# Minibinder variants against a Pontibacter DUF6438 protein

The target is a DUF6438 domain-containing protein from Pontibacter.

Target sequence: MNGCNARQALSNSEAGQSNQPLLLFQKSPCLGTCPAYNATIYQDGSISFVEFKNALAQDTILFQLPEEELRQLKQELEKLKYKDLQNSYLSNWSDISTTSLTFYEDGKEVKQVRHEEGGPQRLVQFQEWLHKLIWQRAEEKKRPTY

Starting binder, the first template: MDDYLRFLAEQYYDHAERRGLESPQEALNFMIREVERKHPGLSPEELEELRERFSEQAKAVLVREGGATAEEVEKLEYEPPQ

The predicted pose of the binder on its target:
Amino acid sequence: MNGCNARQALSNSEAGQSNQPLLLFQKSPCLGTCPAYNATIYQDGSISFVEFKNALAQDTILFQLPEEELRQLKQELEKLKYKDLQNSYLSNWSDISTTSLTFYEDGKEVKQVRHEEGGPQRLVQFQEWLHKLIWQRAEEKKRPTY
Amino acid sequence: MDDYLRFLAEQYYDHAERRGLESPQEALNFMIREVERKHPGLSPEELEELRERFSEQAKAVLVREGGATAEEVEKLEYEPPQ
């Protein structure tokens, strides 16, 4: 029971059912201190974030992109022209973190790009921008208010 | 967690393939060494759990992408170096 009237429960259900994935952004660990996480970004800007500091025992952190940042993300996705990217840009070295982008259209996966190095500048810039955006929001959610 | 470990298994298999590791056993050993190497600071119990769960994903990748049969990989066990 939601503890709420039927209108609230229905709105939550409709948002969840119509809330399709937009982008899955994944970063693997490196041999240094690299962030490692999965971030599922949904069409409405909600994000399901799981950090892998302890690979076996982390809860999902949920947060929301502000509307302006969601709009910017959708614009950046169009500029990226991801269907023109290669599926992978791998390093000769296994010590480097892999960044994976899974792109969805109408809730269905249409492309995945795995990048370690050597990708076009637009891909690198997109990944760095997105990481900073997501990481900052996730860190704000994790800090106690002390 | 299965999605994260699947992601890692796919990446480490790509590297195993590039290194020319042709047998499922060699690829599995490499992939498990990589996942352990990339997660320092785990307790022995956490490492054992990680290895067990990652092995499931790694074996799935060996079948899906590596051409091994499910029967071949089911019998494989990690062989530590030495």
């Amino acid at each position: 029971m939601n503890g709420c009237n039927a209108r609230q429960a229905l709105s939550n259900s409709e948002a969840g059912q119509s809330n399709q994935p937009l982008l899955l952004f994944q970063k693997s660990p490196c041999l240094g201190t690299c962030p490692a996480y999965n971030a599922t970004i949904y069409q409405d800007g909600s994000i399901s974030f799981v950090e892998f500091k302890n690979a076996l025992a982390q809860d999902t952190i949920l947060f929301q992109l502000p509307e302006e940042e969601l709009r910017q993300l959708k614009q950046e996705l169009e500029k990226l022209k991801y269907k023109d990217l290669q599926n992978s840009y791998l390093s000769n070295w296994s010590d480097i973190s892999t960044t994976s982008l899974t792109f969805y259209e109408d809730g269905k996966e249409v492309k995945q790009v795995r990048h370690e190095e050597g990708g076009p500048q637009r891909l690198v810039q997109f990944q760095e921008w997105l990481h900073k955006l997501i990481w900052q929001r996730a860190e704000e959610k994790k800090r106690p208010t002390y | 967690m299965d999605d994260y470990l699947r992601f890692l298994a796919e990446q480490y298999y790509d590297h195993a393939e590039r290194r020319g590791l042709e047998s499922p056993q060699e690829a599995l050993n490499f992939m498990i060494r990589e996942v352990e190497r990339k997660h320092p600071g785990l307790s022995p119990e956490e490492l054992e759990e990680l290895r067990e769960r990652f092995s499931e994903q790694a074996k799935a990748v060996l079948v899906r992408e590596g051409g091994a049969t499910a029967e071949e990989v089911e019998k494989l066990e990690y062989e530590p170096p030495q």

All structures here are computer models, and the effects on binding are predicted from them, not measured.

## 1. Y4->D/Q11->T

Binder Y4 rests on target P29, F52 and A55, and binder Q11 on target T98 and R114. Is Y4->D/Q11->T predicted to outperform the template?

No, it is on par, so the template stays. D4 hydrogen-bonds to target N38 and still meets F52, as binder L8 now does. T11 only grazes target T98.

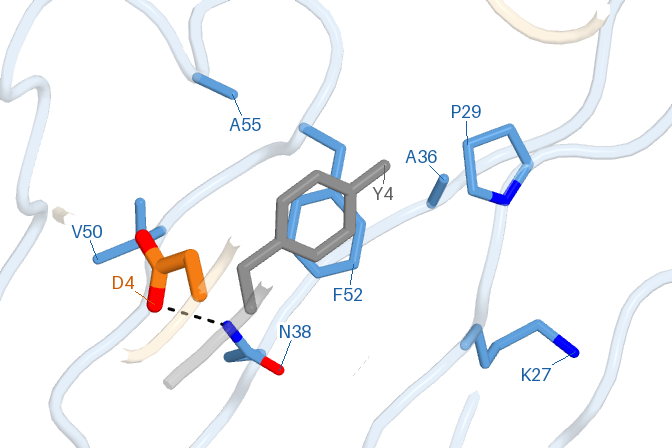
Y4->D, with the old side chain gray, the new one orange, and target residues including P29, N38 and F52 blue. Here and below, any dashes link polar atoms that lie close in one sampled model; only those that persist from model to model count as bonds in the text.

## 2. Y4->D

How does Y4->D alone, removing the ring from target P29, F52 and A55, stack up against the template?

Behind it in predicted binding. The model cannot place this variant reliably. A short, charged side chain probably suits this hydrophobic patch poorly, and Q11->T may have offset that cost in variant 1.

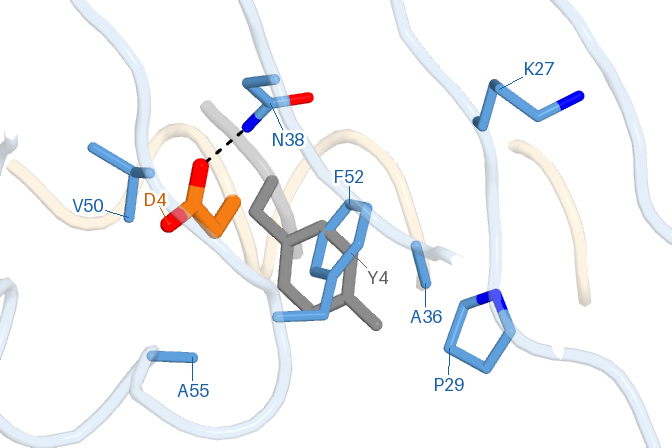
Y4->D beside target P29, F52 and A55.

## 3. R18->Y

Binder R18 lies against target L90 and hydrogen-bonds to the S91 backbone. Does R18->Y help or hurt?

Neither, by prediction. Y18 touches and hydrogen-bonds to target N92, perhaps an even trade, while binder M1, E46 and E49 leave target L56.

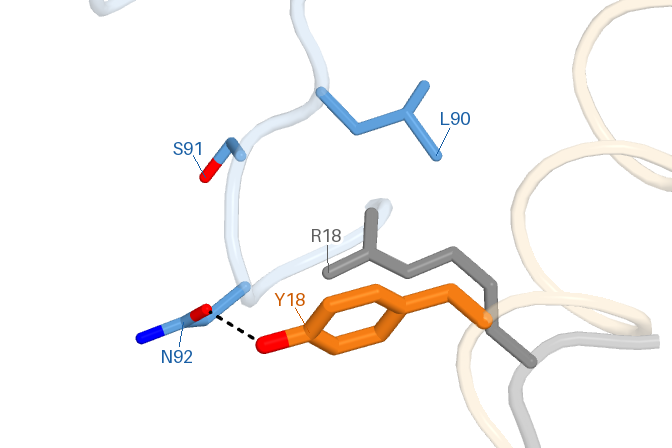
R18->Y near target L90, S91 and N92.

## 4. Y4->H/E49->K

Binder Y4 covers target P29, F52 and A55, and binder E49 touches target L56. Is Y4->H/E49->K likely to reinforce the interaction?

No, it is predicted to leave it as is. H4 keeps target F52, so a smaller ring may suffice. K49 has no stable partner, and binder M1, E46 and L50 lose target L56.

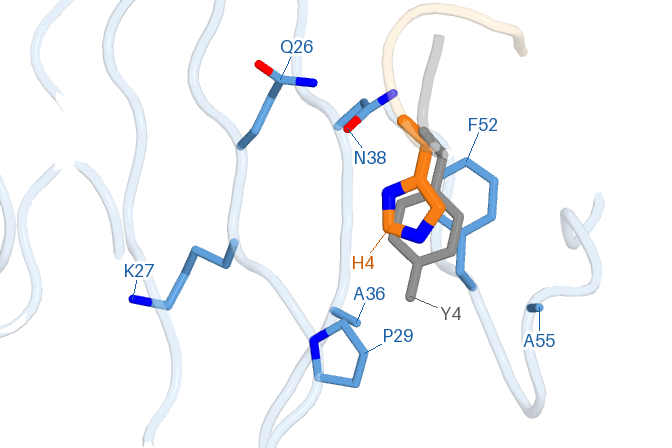
Y4->H beside target P29, F52 and A55.

## 5. R19->K

Binder R19 hydrogen-bonds to target S94. Is R19->K expected to bind better than the template?

No, about equally. K19 makes no lasting target contact, suggesting that the hydrogen bond contributes little.

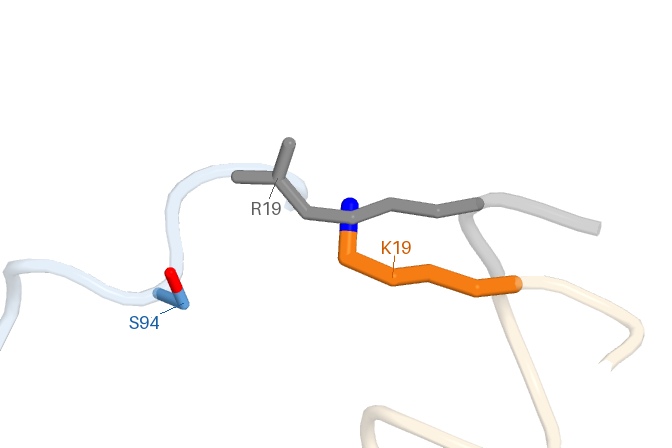
R19->K near target S94.

## 6. Q11->K/R18->L

Binder Q11 touches target T98 and R114, while binder R18 meets target L90 and the S91 backbone. How does Q11->K/R18->L compare with the template?

It is far ahead in predicted binding and becomes the template. K11 forms a salt bridge with target E116 and hydrogen-bonds to T98 and the I96 backbone. L18 merely brushes target S91 and N92. Binder K38 gains a salt bridge to target D95, though binder E34 now lies near that like charge.

Lysine's long, positively charged side chain plausibly suits the oxygen atoms around target E116, but neither mutation is tested alone.

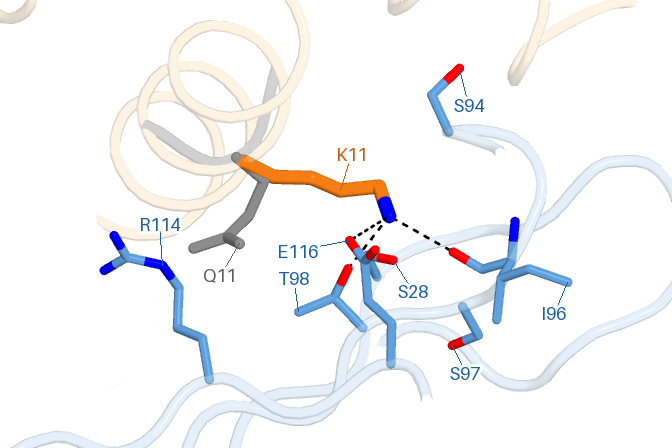
Q11->K among target I96, T98 and E116.

## 7. E49->R

Binder E49 has no stable target partner in this template. Does E49->R help or hurt?

Neither, in the prediction. R49 also stays unengaged. Binder K38 gains a hydrogen bond to the target S94 backbone and binder L50 meets target A55, without evident benefit.

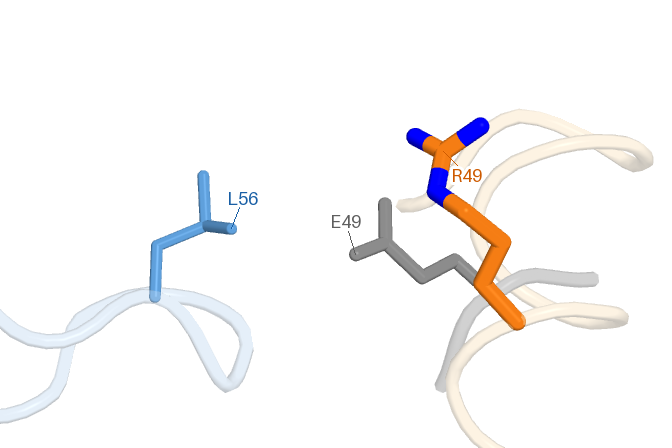
E49->R with target L56.

## 8. Y4->I/F7->G

Binder Y4 sits on target P29 and F52, and binder F7 spans target Q26, K27, S28, T98 and S100. Is Y4->I/F7->G likely to strengthen the interaction?

No, it is predicted to undermine it severely. No reliable bound arrangement emerges. Removing both rings probably strips away much packing, and glycine may also destabilize the first helix.

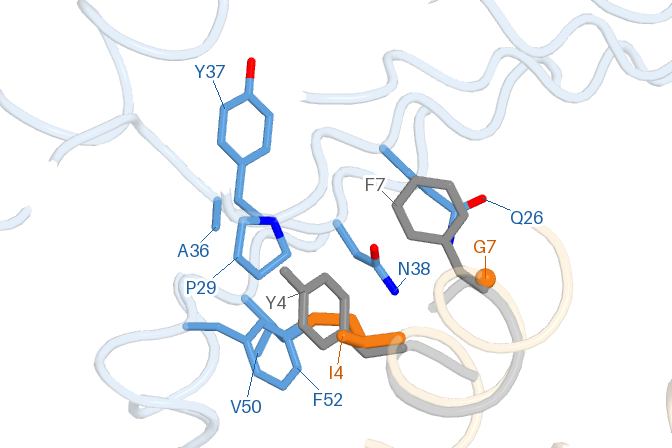
Y4->I/F7->G near target Q26, P29 and F52.

## 9. H15->W/E46->S

Binder H15 touches target S94 and hydrogen-bonds to E116, while binder E46 has no regular partner. Is H15->W/E46->S predicted to beat the template?

No, it underperforms badly. Its placement is uncertain, so contacts cannot explain the drop. Tryptophan may be too bulky for histidine's polar site.

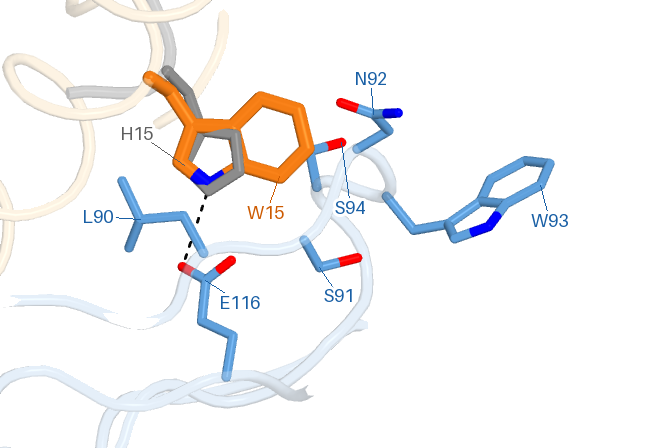
H15->W among target L90, S94 and E116.

## 10. E49->D

Binder E49 lacks a consistent target contact. How does E49->D measure up to the template?

Roughly level in predicted binding. D49 remains free, although binder M1, K38 and L50 pick up target F52, S94 and A55, respectively. Position 49 seems indifferent to charge.

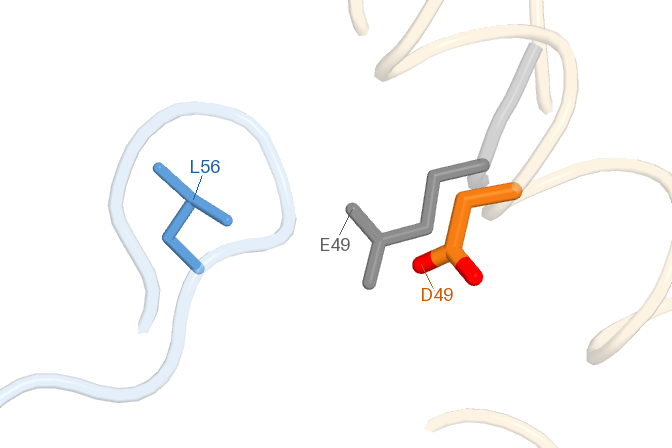
E49->D with target L56.

## 11. L18->H

Binder L18 only skims target S91 and N92. Does L18->H help or hurt?

Neither, as modelled. H18 hydrogen-bonds to target N92 and, along with binder H15, leans on target L90. As in variant 3, a bond to that asparagine brings no clear gain, perhaps because water competes for it.

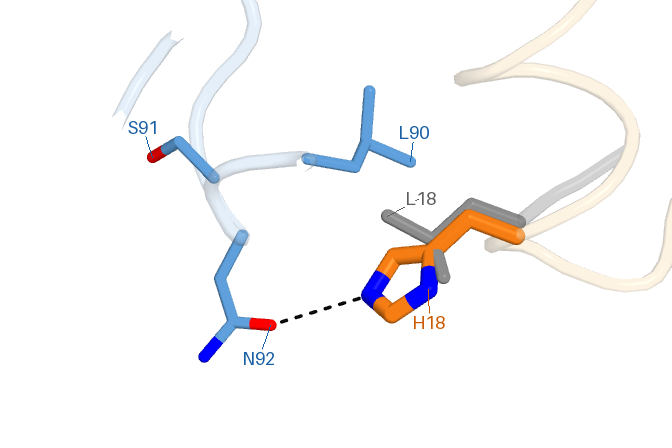
L18->H near target L90, S91 and N92.

## 12. D3->T/F7->I

Binder D3 grazes target Q26 and N38, and binder F7 covers target Q26, K27, S28, T98 and S100. Is D3->T/F7->I likely to reinforce binding?

No, it is predicted to weaken it. T3 hydrogen-bonds to target N38 and, through its own backbone, Q26. I7 retains only target Q26 and S100, and binder L8 loses target S28. The lost packing may outweigh the polar gains, which include a salt bridge from binder E65 to target R114.

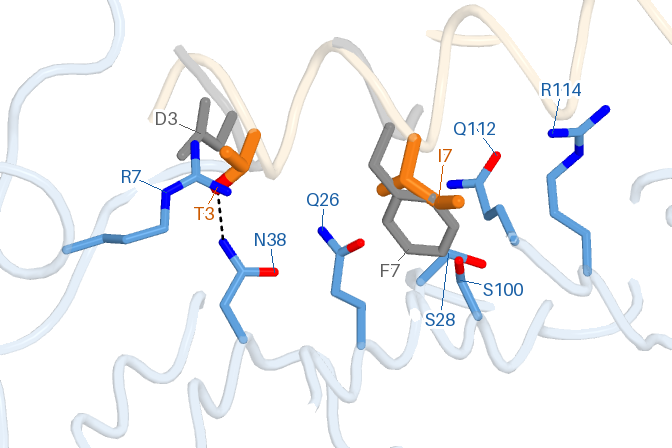
D3->T/F7->I near target Q26, S28, N38 and S100.

## 13. D14->N/R19->M

Binder D14 touches target L90 and forms a salt bridge with R114, while binder R19 brushes target N92 and S94. Is D14->N/R19->M expected to outperform the template?

No, it underperforms. N14 scarcely reaches either partner, and M19 holds no target contact. Losing the salt bridge is a plausible cause, though the two mutations are not separated.

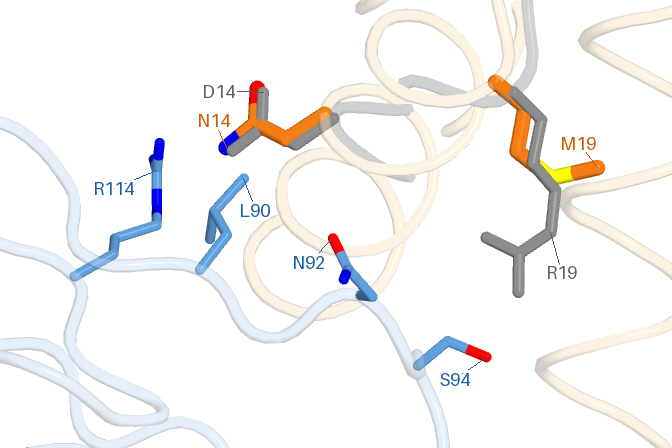
D14->N/R19->M near target L90, N92, S94 and R114.

## 14. F7->Y/K11->Y

Binder F7 lies across target Q26 to S28, T98 and S100, and binder K11 bonds to target I96, T98 and E116. How does F7->Y/K11->Y stack up?

Far behind the template in predicted binding. The model settles on no dependable arrangement. Y11 cannot supply lysine's charge, and the hydroxyl of Y7 may crowd a close fit.

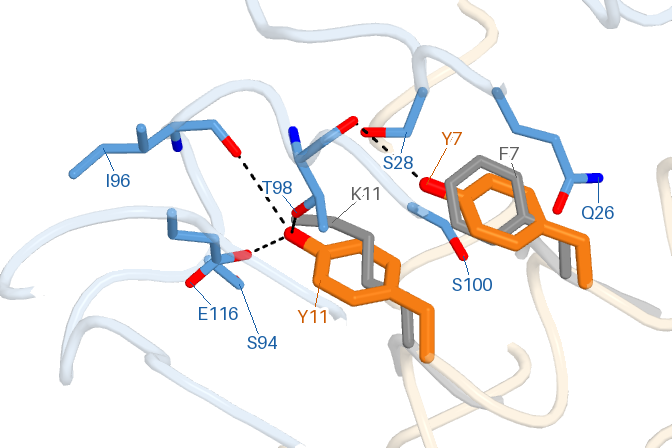
F7->Y/K11->Y among target Q26, S28, T98 and E116.

## 15. D3->R/D14->G

Binder D3 lightly touches target Q26 and N38, while binder D14 meets target L90 and pairs with R114. Does D3->R/D14->G help or hurt?

It helps predicted binding, and this variant becomes the template. R3 reaches target L24 and forms a salt bridge with E109. G14 hardly contacts target L90, but binder L18 now rests there. Binder K38 bonds to the target S94 backbone, while binder K11 loses its packing on target T98.

The salt bridge from position 14 is evidently not essential. If its loss hurts variant 13, the new contacts may repay that cost here.

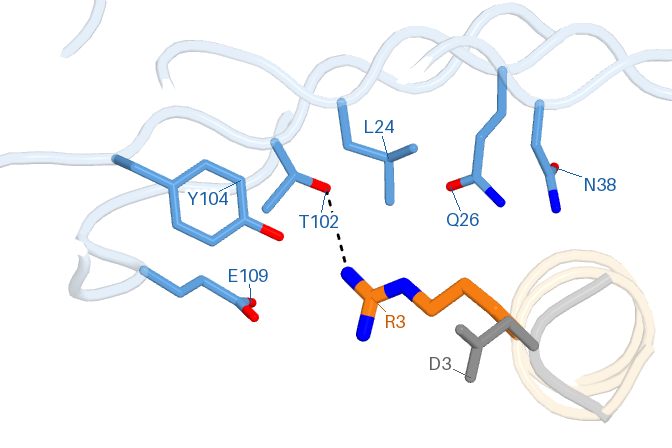
D3->R near target L24, Q26 and E109.

## 16. R19->N/E34->Y

Binder R19 skims target N92 and S94. Binder E34 hydrogen-bonds to target S94, close to the similarly charged D95. Is R19->N/E34->Y likely to reinforce the interaction?

No, predicted binding is much weaker. N19 is unengaged, and Y34 lies against target S94 without the hydrogen bond. Binder K38 loses target L31 and the S94 backbone. The large ring may disturb the fit against this loop, but N19 could contribute too.

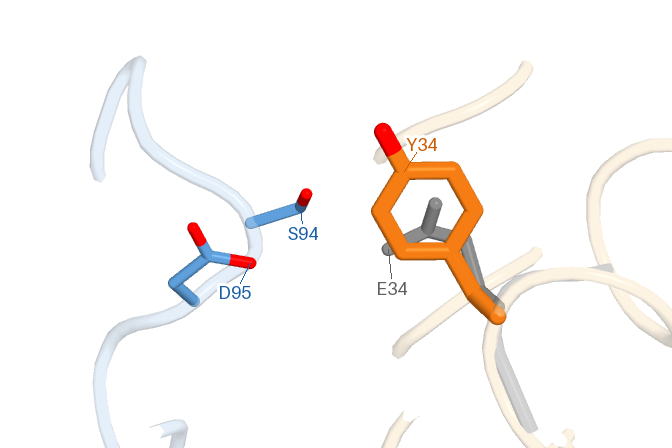
E34->Y beside target S94 and D95.

## 17. K38->V

Binder K38 touches target L31, hydrogen-bonds to the S94 backbone and forms a salt bridge with D95. Is K38->V predicted to outperform the template?

Yes, and it becomes the template. V38 nestles against target P29 and C30. Binder K11 adds a hydrogen bond to target S28 and regains packing on T98. Binder R37 presses against target D95, while binder E34 no longer crowds that charge. A compact hydrophobic side chain probably allows a closer fit, worth more than lysine's polar bonds.

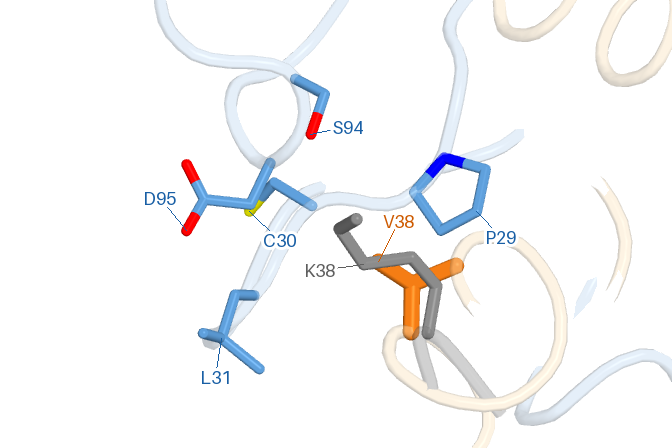
K38->V among target P29, C30, L31 and D95.

## 18. H15->L/E46->F

Binder H15 contacts target L90 and S94 and hydrogen-bonds to E116, while binder E46 has no stable partner. How does H15->L/E46->F compare with the template?

It falls far behind in predicted binding. L15 touches target N92 and S94 but loses E116, and F46 meets target A55 and L56. Binder Y4, R37 and V38 gain contacts, while M1, L8 and E10 lose some. Together with variant 9, this suggests that histidine's size and hydrogen bond matter, although both variants also change position 46.

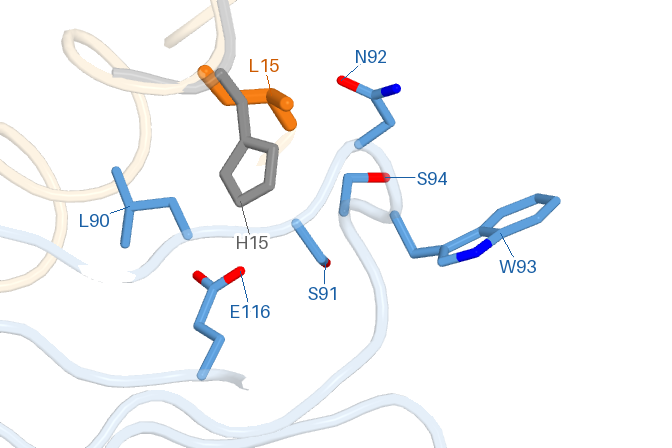
H15->L among target N92, S94 and E116.

## The final design

Variant 17 is the best overall. It carries D3->R/Q11->K/D14->G/R18->L/K38->V, has a confidently modelled interface, and is predicted to bind far better than the start.

Final sequence: MDRYLRFLAEKYYGHAELRGLESPQEALNFMIREVERVHPGLSPEELEELRERFSEQAKAVLVREGGATAEEVEKLEYEPPQ

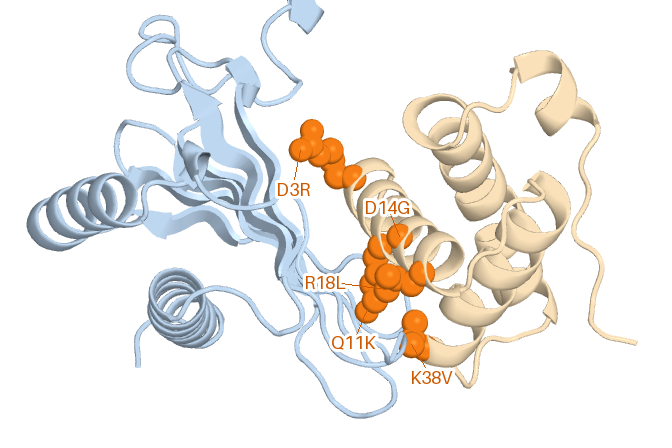
The final complex, with the target pale blue, the binder pale orange and side chains that differ from the start as orange spheres.

On the binder's first helix, the predictions favor a ring at position 4 against target F52 and phenylalanine at 7 across target Q26 to S28, T98 and S100. They favor lysine at 11 and histidine at 15, both engaging target E116. Binder E10 pairs with target R114, and arginine at 3, tested only with glycine at 14, reaches target L24.

On the second helix, they favor valine at 38 against target P29 and C30, supported by binder E34 bonding to target S94 and binder R37 pairing with target D95. Binder positions 18 and 49 tolerate varied side chains.

The predictions disfavor aspartate at binder position 4. On the less certain evidence of paired mutations, they also argue against shrinking F7, replacing H15, or putting tyrosine at 11 or 34.